# A nanobody on the helix and strand of a thioredoxin-domain protein

The surface covered here lies on thioredoxin domain-containing protein from Sporocytophaga, where a helix rich in acidic residues runs beside a strand with several greasy side chains. The binder is a nanobody, a single antibody domain that makes most of its contacts through three loops, CDR1, CDR2 and CDR3. Structures and outcomes alike were computed, not measured: a structure prediction model supplied the basis for judging what each sequence change did.

Target sequence: MTLLAICFAVCSFAQKNKAFPELSGVTVDGQTVTLPASTKGKYTLVGIAFSKKAEEDLTSWMNPMLNTFRPGNKKANVLIPEYDVNMYFVPMFTGLNKAAAATAMKKTKESLDKRLHQHVVFYKGDMDNYKDPLQLKDKEIPYFFVLDPDGNIVLTLKGKYTDEKMESIEEILE

Starting nanobody sequence: DVQLQASGGGSVQAGGSLRLSCVASQNILLFYVMGWYRQVPGSQRERVALITQEATFYAGSVEGRFTISRDNAKNSIYLQMNNLKPEDSAVYYCRALGDSTYWGQGTQVTVSS

Modelled complex:
């Protein structure tokens, strides 16, 4: 029994680790979120967008993510309880677009579904800290990352929402 | 329109090893969850192992005995199965899940006592 317990611990520890780079942003209600530190202990779903076109495609994920992981009045049949999964949608304002961040936050707060207020996180800063570590080759599409409870990336997806992409996320979270 | 070709099944005594291969007809591995599933007649397919660009995941019943791997240049994934047990006998299927879902044809693994 003791030898078996040691083997399990060693096997679990041997997973590869690619940490999500530190990212600090502000929700529409003014709360600071720092990834991955704020999300440890749970799986986390993080969508990022670096352009207006990418932001439009990022929004295609919002309702499906709420319906799957925050189902409101739906009877329980989710594979992962909603408190075990964090989710964030991060429009990133970099370069000259930094000046537009405050106006975009105000407009988003006025139009955004109230259930998403804690899940939309505005980043203002440099793109270079994220471009290479996250392999962001196309700024015109969103990228979606699944982080394990230690903040390491275990799945990367790109582009707008499809049901098959959601199935791939759920397959990881089981 | 993507084809997955699974191979490498066969018969082996308990304690033996087999290596399964799955080749995709197109370059899709980077943004797909690739995996191996298995099915015993009369049961549903069960997940055995998954591989993404960043990570691997295993069913508890095979962890420590099976190793999934990938070769992006060959559009292939593999399942190294060691210390095989009779309960590992099944048809093994590879799967690609991303923008769409694709299944390979099965390959039979038979483990005799």
């Amino acid at each position: 029994m003791t030898l078996l317990a040691i083997c399990f611990a060693v096997c679990s520890f041997a997973q590869k680790n690619k940490a999500f780079p530190e990212l600090s942003g502000v929700t529409v209600d003014g709360q600071t979120v720092t990834l991955p530190a704020s999300t440890k202990g749970k799986y986390t779903l993080v969508g990022i967008a670096f352009s207006k076109k990418a932001e439009e495609d990022l929004t295609s994920w919002m309702n499906p993510m709420l319906n799957t992981f925050r189902p409101g009045n739906k009877k329980a049949n989710v594979l992962i309880p909603e408190y075990d999964v964090n989710m964030y949608f991060v429009p990133m304002f970099t370069g000259l677009n930094k000046a537009a961040a405050a106006t975009a936050m105000k407009k988003t707060k006025e139009s955004l579904d109230k259930r998403l207020h804690q899940h939309v996180v505005f980043y203002k800063g440099d793109m270079d800290n994220y471009k290479d570590p996250l392999q962001l080759k196309d700024k015109e599409i969103p990228y979606f990352f699944v982080l394990d409870p230690d903040g390491n990336i275990v799945l990367t997806l790109k582009g707008k929402y499809t049901d098959e992409k959601m199935e791939s996320i759920e397959e990881i979270l089981e | 329109d993507v084809q997955l070709q699974a191979s490498g099944g066969g018969s082996v005594q308990a304690g033996g090893s087999l290596r399964l291969s799955c080749v995709a007809s197109q370059n899709i591995l980077l943004f797909y969850v690739m995996g191996w599933y298995r099915q015993v007649p009369g049961s549903q397919r069960e997940r055995v192992a998954l591989i993404t660009q960043e990570a691997t995941f295993y069913a508890g019943s095979v962890e420590g005995r099976f190793t999934i791997s990938r070769d992006n240049a060959k559009n292939s994934i593999y399942l190294q199965m060691n210390n095989l047990k009779p309960e590992d006998s099944a048809v093994y299927y590879c799967r690609a899940l991303g923008d769409s879902t694709y299944w390979g044809q099965g390959t039979q693994v038979t483990v005799s006592s």

Residues are numbered sequentially along each chain as shown, not by an antibody scheme. On the target, the helix offers E164, K165, E167, S168, E171 and I172, and the strand offers V154, L155, T156 and L157. In the starting design, CDR3 faced the helix, CDR2 lay mainly along the strand, and CDR1 touched both. From the nanobody's framework, R47 formed a salt bridge with the target's E174 and hydrogen-bonded to the backbone of E171. Each mutation below was made on the best design so far.

## L97→A

We logged L97→A, in CDR3. Predicted affinity for the target: much worse, so L97 stayed. In the starting design, L97 rested against the target's E167 and S168. A97 kept only a faint contact with S168. Alanine is much smaller than leucine, and the likely reason for the drop is the nonpolar surface that went missing against the helix.

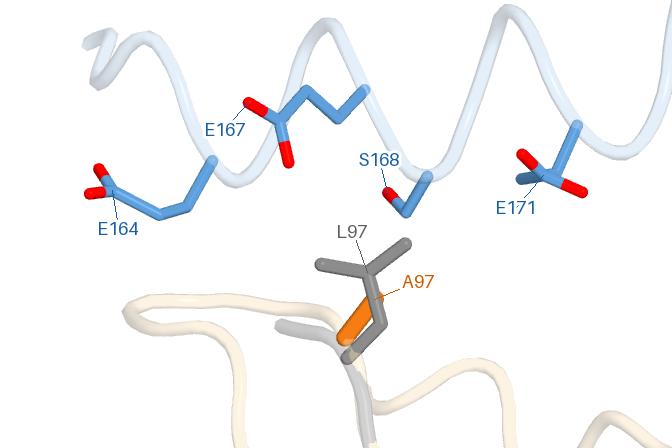
Close-up of L97→A, with the old side chain in gray, the new one in orange and the target's E164, E167, S168 and E171 in blue. The close-ups each come from a single predicted structure, whose polar contacts are dashed; the discussion ignores those that don't recur across predictions.

## T52→Q

What T52→Q, in CDR2, did to predicted binding, relative to the best design so far, was reduce it; T52 was kept. T52 had hydrogen-bonded to the backbone of the target's V154 and touched L155. Q52 hydrogen-bonded to the target's N17 instead and leaned on V154, while the whole binder shifted. Y37 and L97 gained contact with E171, and the backbone of G98 gained a hydrogen bond to S168, but F31 in CDR1 lost T156, L157 and K158. Glutamine is longer than threonine, and that extra length may have been hard to fit without moving the binder.

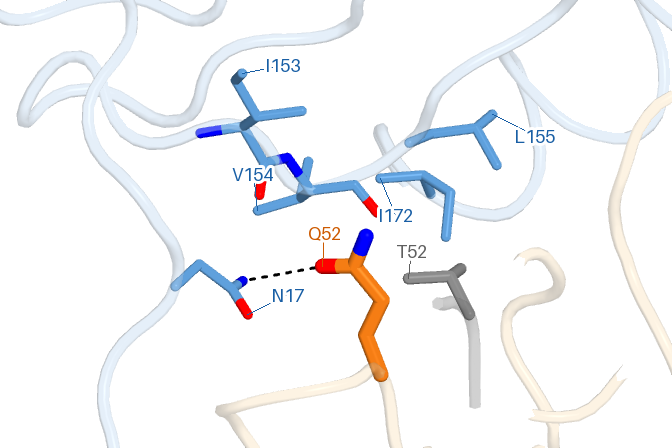
Close-up of T52→Q, with the target's N17, I153, V154, L155 and I172.

## L50→D

Introducing L50→D, in CDR2, was predicted to lower binding to the target by a large margin, and L50 remained. L50 had sat against the target's E171. D50 put a negative charge close to that same glutamate, which is also negative, so repulsion is the probable cause. Other contacts went too: F57 no longer met V154, and R95 lost its salt bridge with E167.

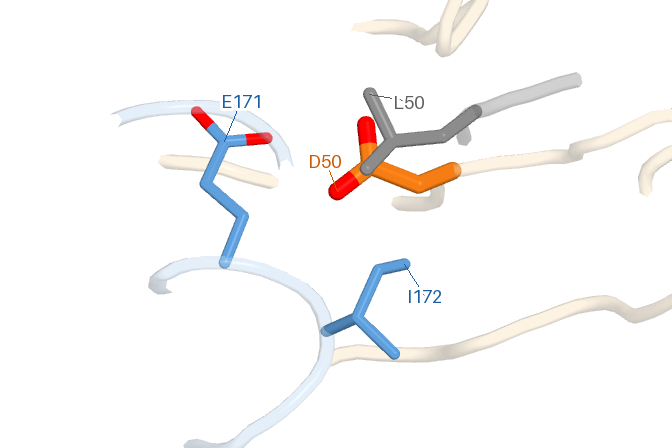
Close-up of L50→D, with the target's E171 and I172.

## F57→Y

We logged F57→Y, in CDR2. Predicted affinity for the target: maintained, at about the same level. With no gain, the best design so far kept F57. F57 had touched the target's V154 and I172, and Y57 held on to I172 alone. Tyrosine keeps the aromatic ring and adds a hydroxyl, so the ring's contact with I172 may be enough to explain why so little changed.

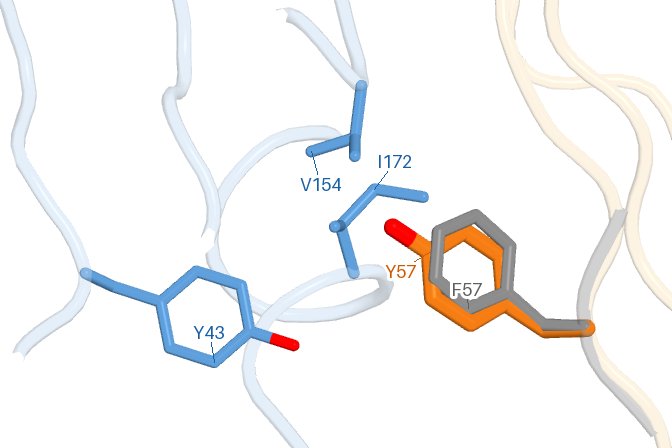
Close-up of F57→Y, the old binder laid onto the new pose, with the target's Y43, V154 and I172.

## L50→T

What L50→T did to predicted binding, relative to the best design so far, was reduce it, and L50 stayed in place. This was the CDR2 position facing the target's E171. T50 made no lasting contact with the target, and in CDR3 the backbone hydrogen bond between G98 and the target's K165 disappeared. Threonine is smaller and more polar than leucine, and probably could not replace its nonpolar contact.

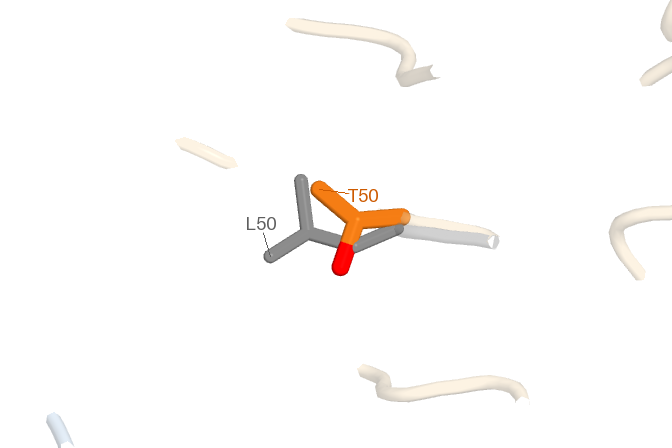
Close-up of L50→T, the old binder laid onto the new pose, with no target residue close enough to be drawn.

## L97→V

Introducing L97→V was predicted to lower binding to the target, and L97 was retained. V97 still met the helix, touching the target's E164 and S168, but it gave up E167. Valine is shorter than leucine and larger than alanine. The drop was smaller than the one predicted for alanine, which fits the idea that side-chain size matters here.

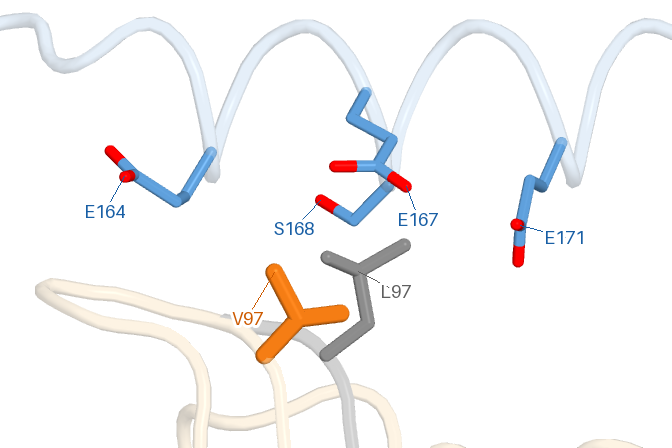
Close-up of L97→V, with the target's E164, E167, S168 and E171.

## R95→I

We logged R95→I, in CDR3. Predicted affinity for the target: much worse, so R95 was kept. R95 had formed salt bridges with two acidic residues on the target's helix, E167 and E171. With I95, the model did not settle on a trustworthy placement, so no new contacts can be read from it. Isoleucine has no charge to pair with those glutamates, which is the likeliest reason for the loss.

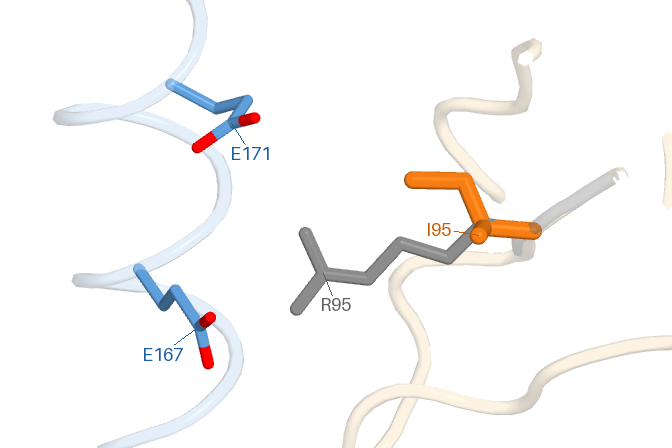
Close-up of R95→I, the variant laid onto the earlier design's pose, with the target's E167 and E171.

## L50→F

What L50→F did to predicted binding, relative to the best design so far, was reduce it, and L50 stayed. F50 still sat against the target's E171, so the direct contact survived. The losses were at its neighbors: V33 gave up L155 and F57 gave up V154. Phenylalanine is bulkier than leucine and may have crowded this part of the interface.

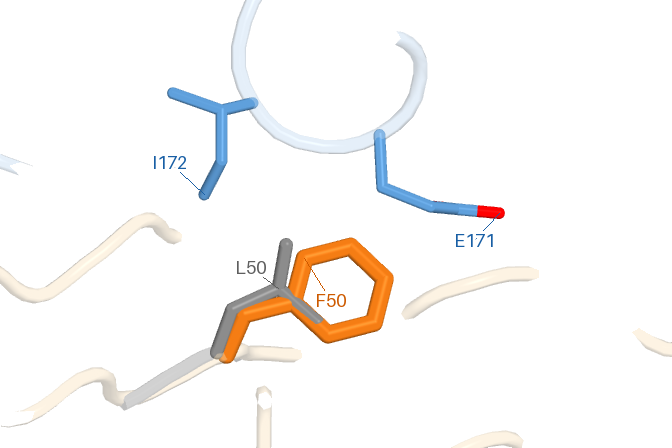
Close-up of L50→F, with the target's E171 and I172.

## L30→D

Introducing L30→D, in CDR1, was predicted to raise binding to the target, and D30 was carried forward into the best design so far. L30 had made no lasting contact with the target, and D30 only brushed T156. The contacts therefore do not explain the gain. One modest possibility is that a charged residue suits an exposed position better than a greasy one.

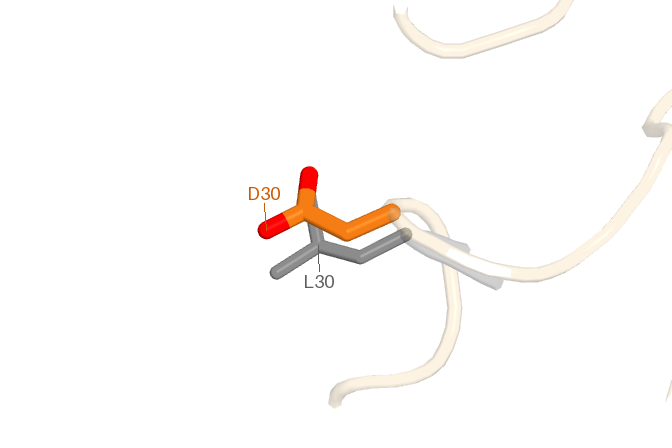
Close-up of L30→D, with no target residue close enough to be drawn.

## D99→P

We logged D99→P, in CDR3, on the design carrying D30. Predicted affinity for the target: much worse, so D99 stayed. D99 had formed a salt bridge with the target's K165, whereas P99 made only slight contact with E164. CDR1 suffered as well: F31 lost T156 and L157, and V33 lost I172. Proline has no charge, so the lost attraction to K165 is a reasonable explanation.

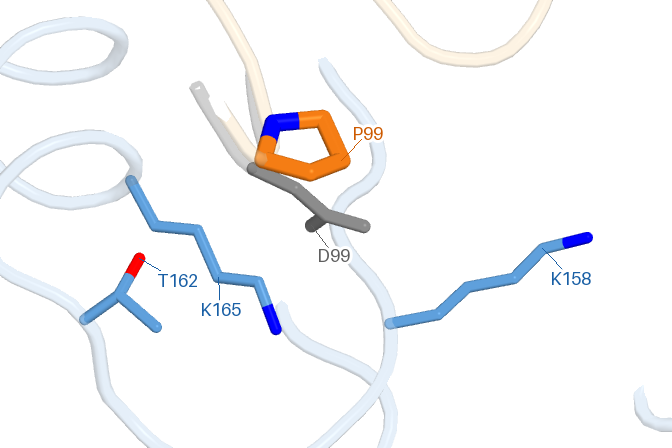
Close-up of D99→P, with the target's K158, T162 and K165.

## A55→L

What A55→L, in CDR2, did to predicted binding, relative to the best design so far, was reduce it by a large margin; A55 was kept. A55 had touched the target's V154. L55 touched both V154 and I172, yet other contacts broke: F31 lost L157, Y37 lost its hydrogen bond to E171, and E54 lost L155. The larger side chain probably took up room that its neighbors needed.

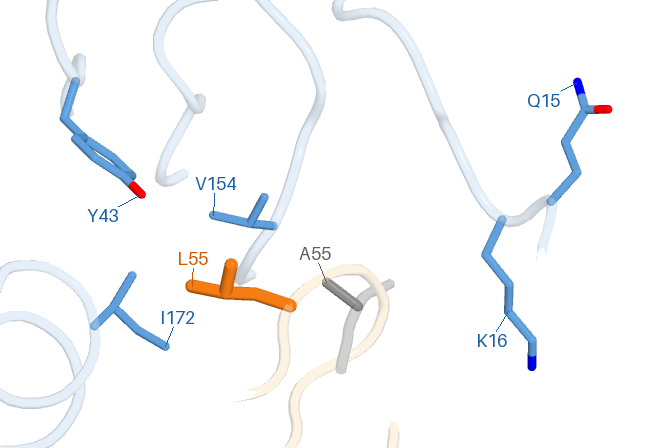
Close-up of A55→L, with the target's Q15, K16, Y43, V154 and I172.

## V33→F

Introducing V33→F, in CDR1, was predicted to raise binding to the target, and F33 joined D30 in the best design so far. V33 had touched the target's L155, S168 and I172; F33 met S168 and E171. The binder also shifted. F31 lost T156, L157 and K158, while its neighbor Y32 gained L157, E164 and K165. The larger aromatic ring may favor this new arrangement, though the contacts cannot separate its own effect from that of the shift.

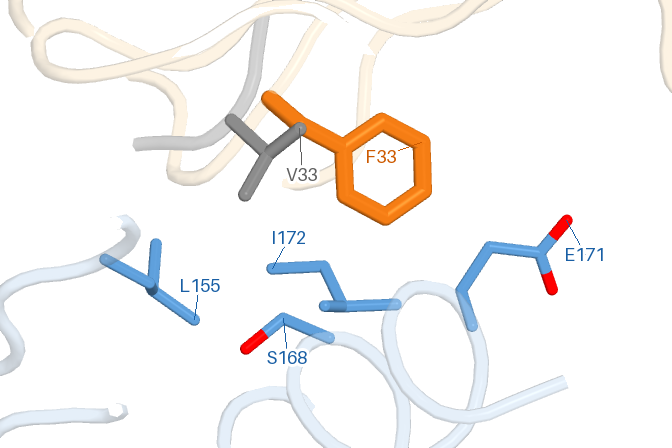
Close-up of V33→F, with the target's L155, S168, E171 and I172.

## D99→R

We logged D99→R, on the design carrying D30 and F33. Predicted affinity for the target: much worse, so D99 was retained. In this design D99 made only slight contact with the target's E164, and its salt bridge with K165 was no longer seen. R99 had no lasting contact, and the binder moved. The contacts say little about why the drop was so large, though a positive charge would be a poor neighbor for K165.

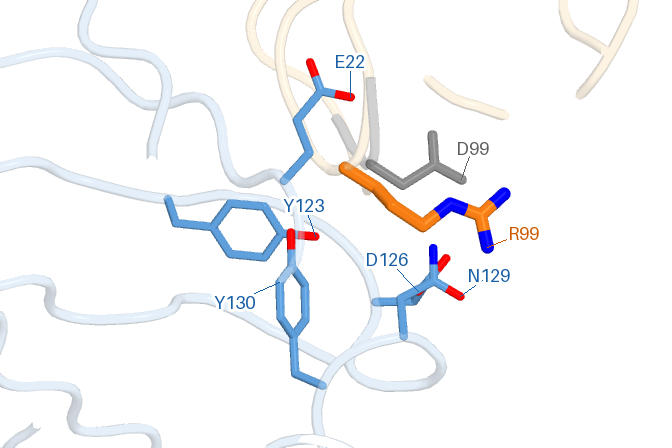
Close-up of D99→R, the old binder laid onto the new pose, with the target's E22, Y123, D126, N129 and Y130.

## L50→W

What L50→W did to predicted binding, relative to the best design so far, was reduce it by a large margin, so L50 remained. W50 exchanged leucine's nonpolar contact with the target's E171 for a hydrogen bond to that residue's backbone. The new bond evidently did not make up for the change. Tryptophan's much greater bulk is the likely problem.

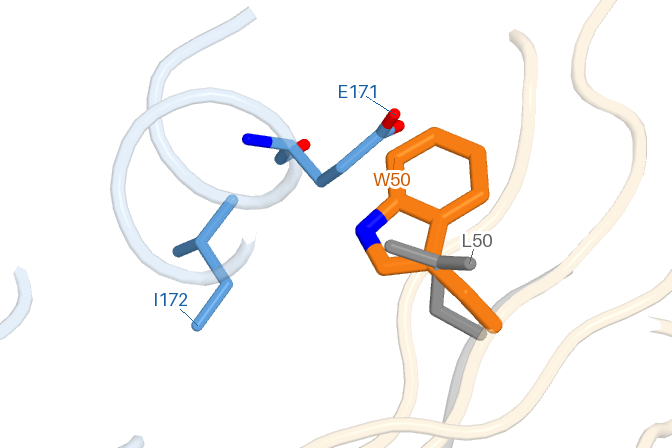
Close-up of L50→W, with the target's E171 and I172.

## L50→F, now alongside D30 and F33

Introducing L50→F on this newer background was predicted to lower binding to the target by a large margin, and L50 was kept. F50 now made only slight contact with the target's E171, and Y32 lost E164 and S168. As before, the bulkier ring seems to disturb its surroundings, this time including the contacts Y32 makes in the F33 design.

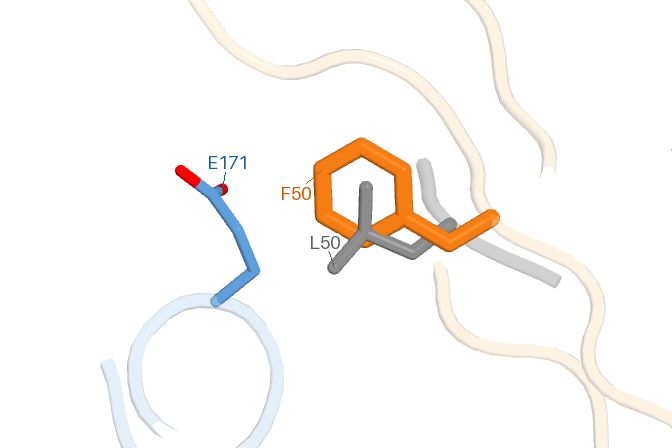
Close-up of L50→F on the later design, with the target's E171.

## The final design

The best design overall carried two mutations, L30→D and V33→F, and its predicted binding was far better than that of the starting nanobody.

Final nanobody sequence: DVQLQASGGGSVQAGGSLRLSCVASQNILDFYFMGWYRQVPGSQRERVALITQEATFYAGSVEGRFTISRDNAKNSIYLQMNNLKPEDSAVYYCRALGDSTYWGQGTQVTVSS

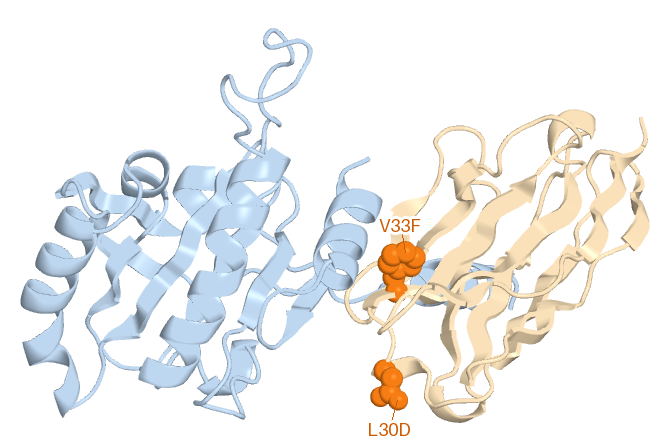
The whole final complex, with the target in pale blue, the binder in pale orange, and the side chains that differ from the start as orange spheres.

## What this target wants from a binder

The predictions favor a binder that answers the helix's acidic residues with positive charge and fills the space beside them with nonpolar side chains of the right size. At position 95, arginine can pair with E167 and E171, and the uncharged isoleucine was predicted to be much worse. At 97, leucine did better than valine, and valine better than alanine.

Position 50 was the most exacting. Leucine suited the spot by E171, while aspartate, threonine, phenylalanine and tryptophan were all predicted to weaken binding. The advice there is to avoid negative charge, and to avoid going much smaller or bulkier. Position 55 favored small alanine over leucine, and 52 favored threonine, with its hydrogen bond to the backbone of V154, over glutamine. Position 57 tolerated either phenylalanine or tyrosine.

Aspartate at 99 is worth keeping, since proline and arginine were both much worse, but its salt bridge with K165 was absent from the later design, so the reason remains unsettled. In CDR1, aspartate at 30 and phenylalanine at 33 were each favored when added, the first without a clear explanation from contacts. E54 and R47 also touch the target in the final model, but neither was varied, so their importance is untested.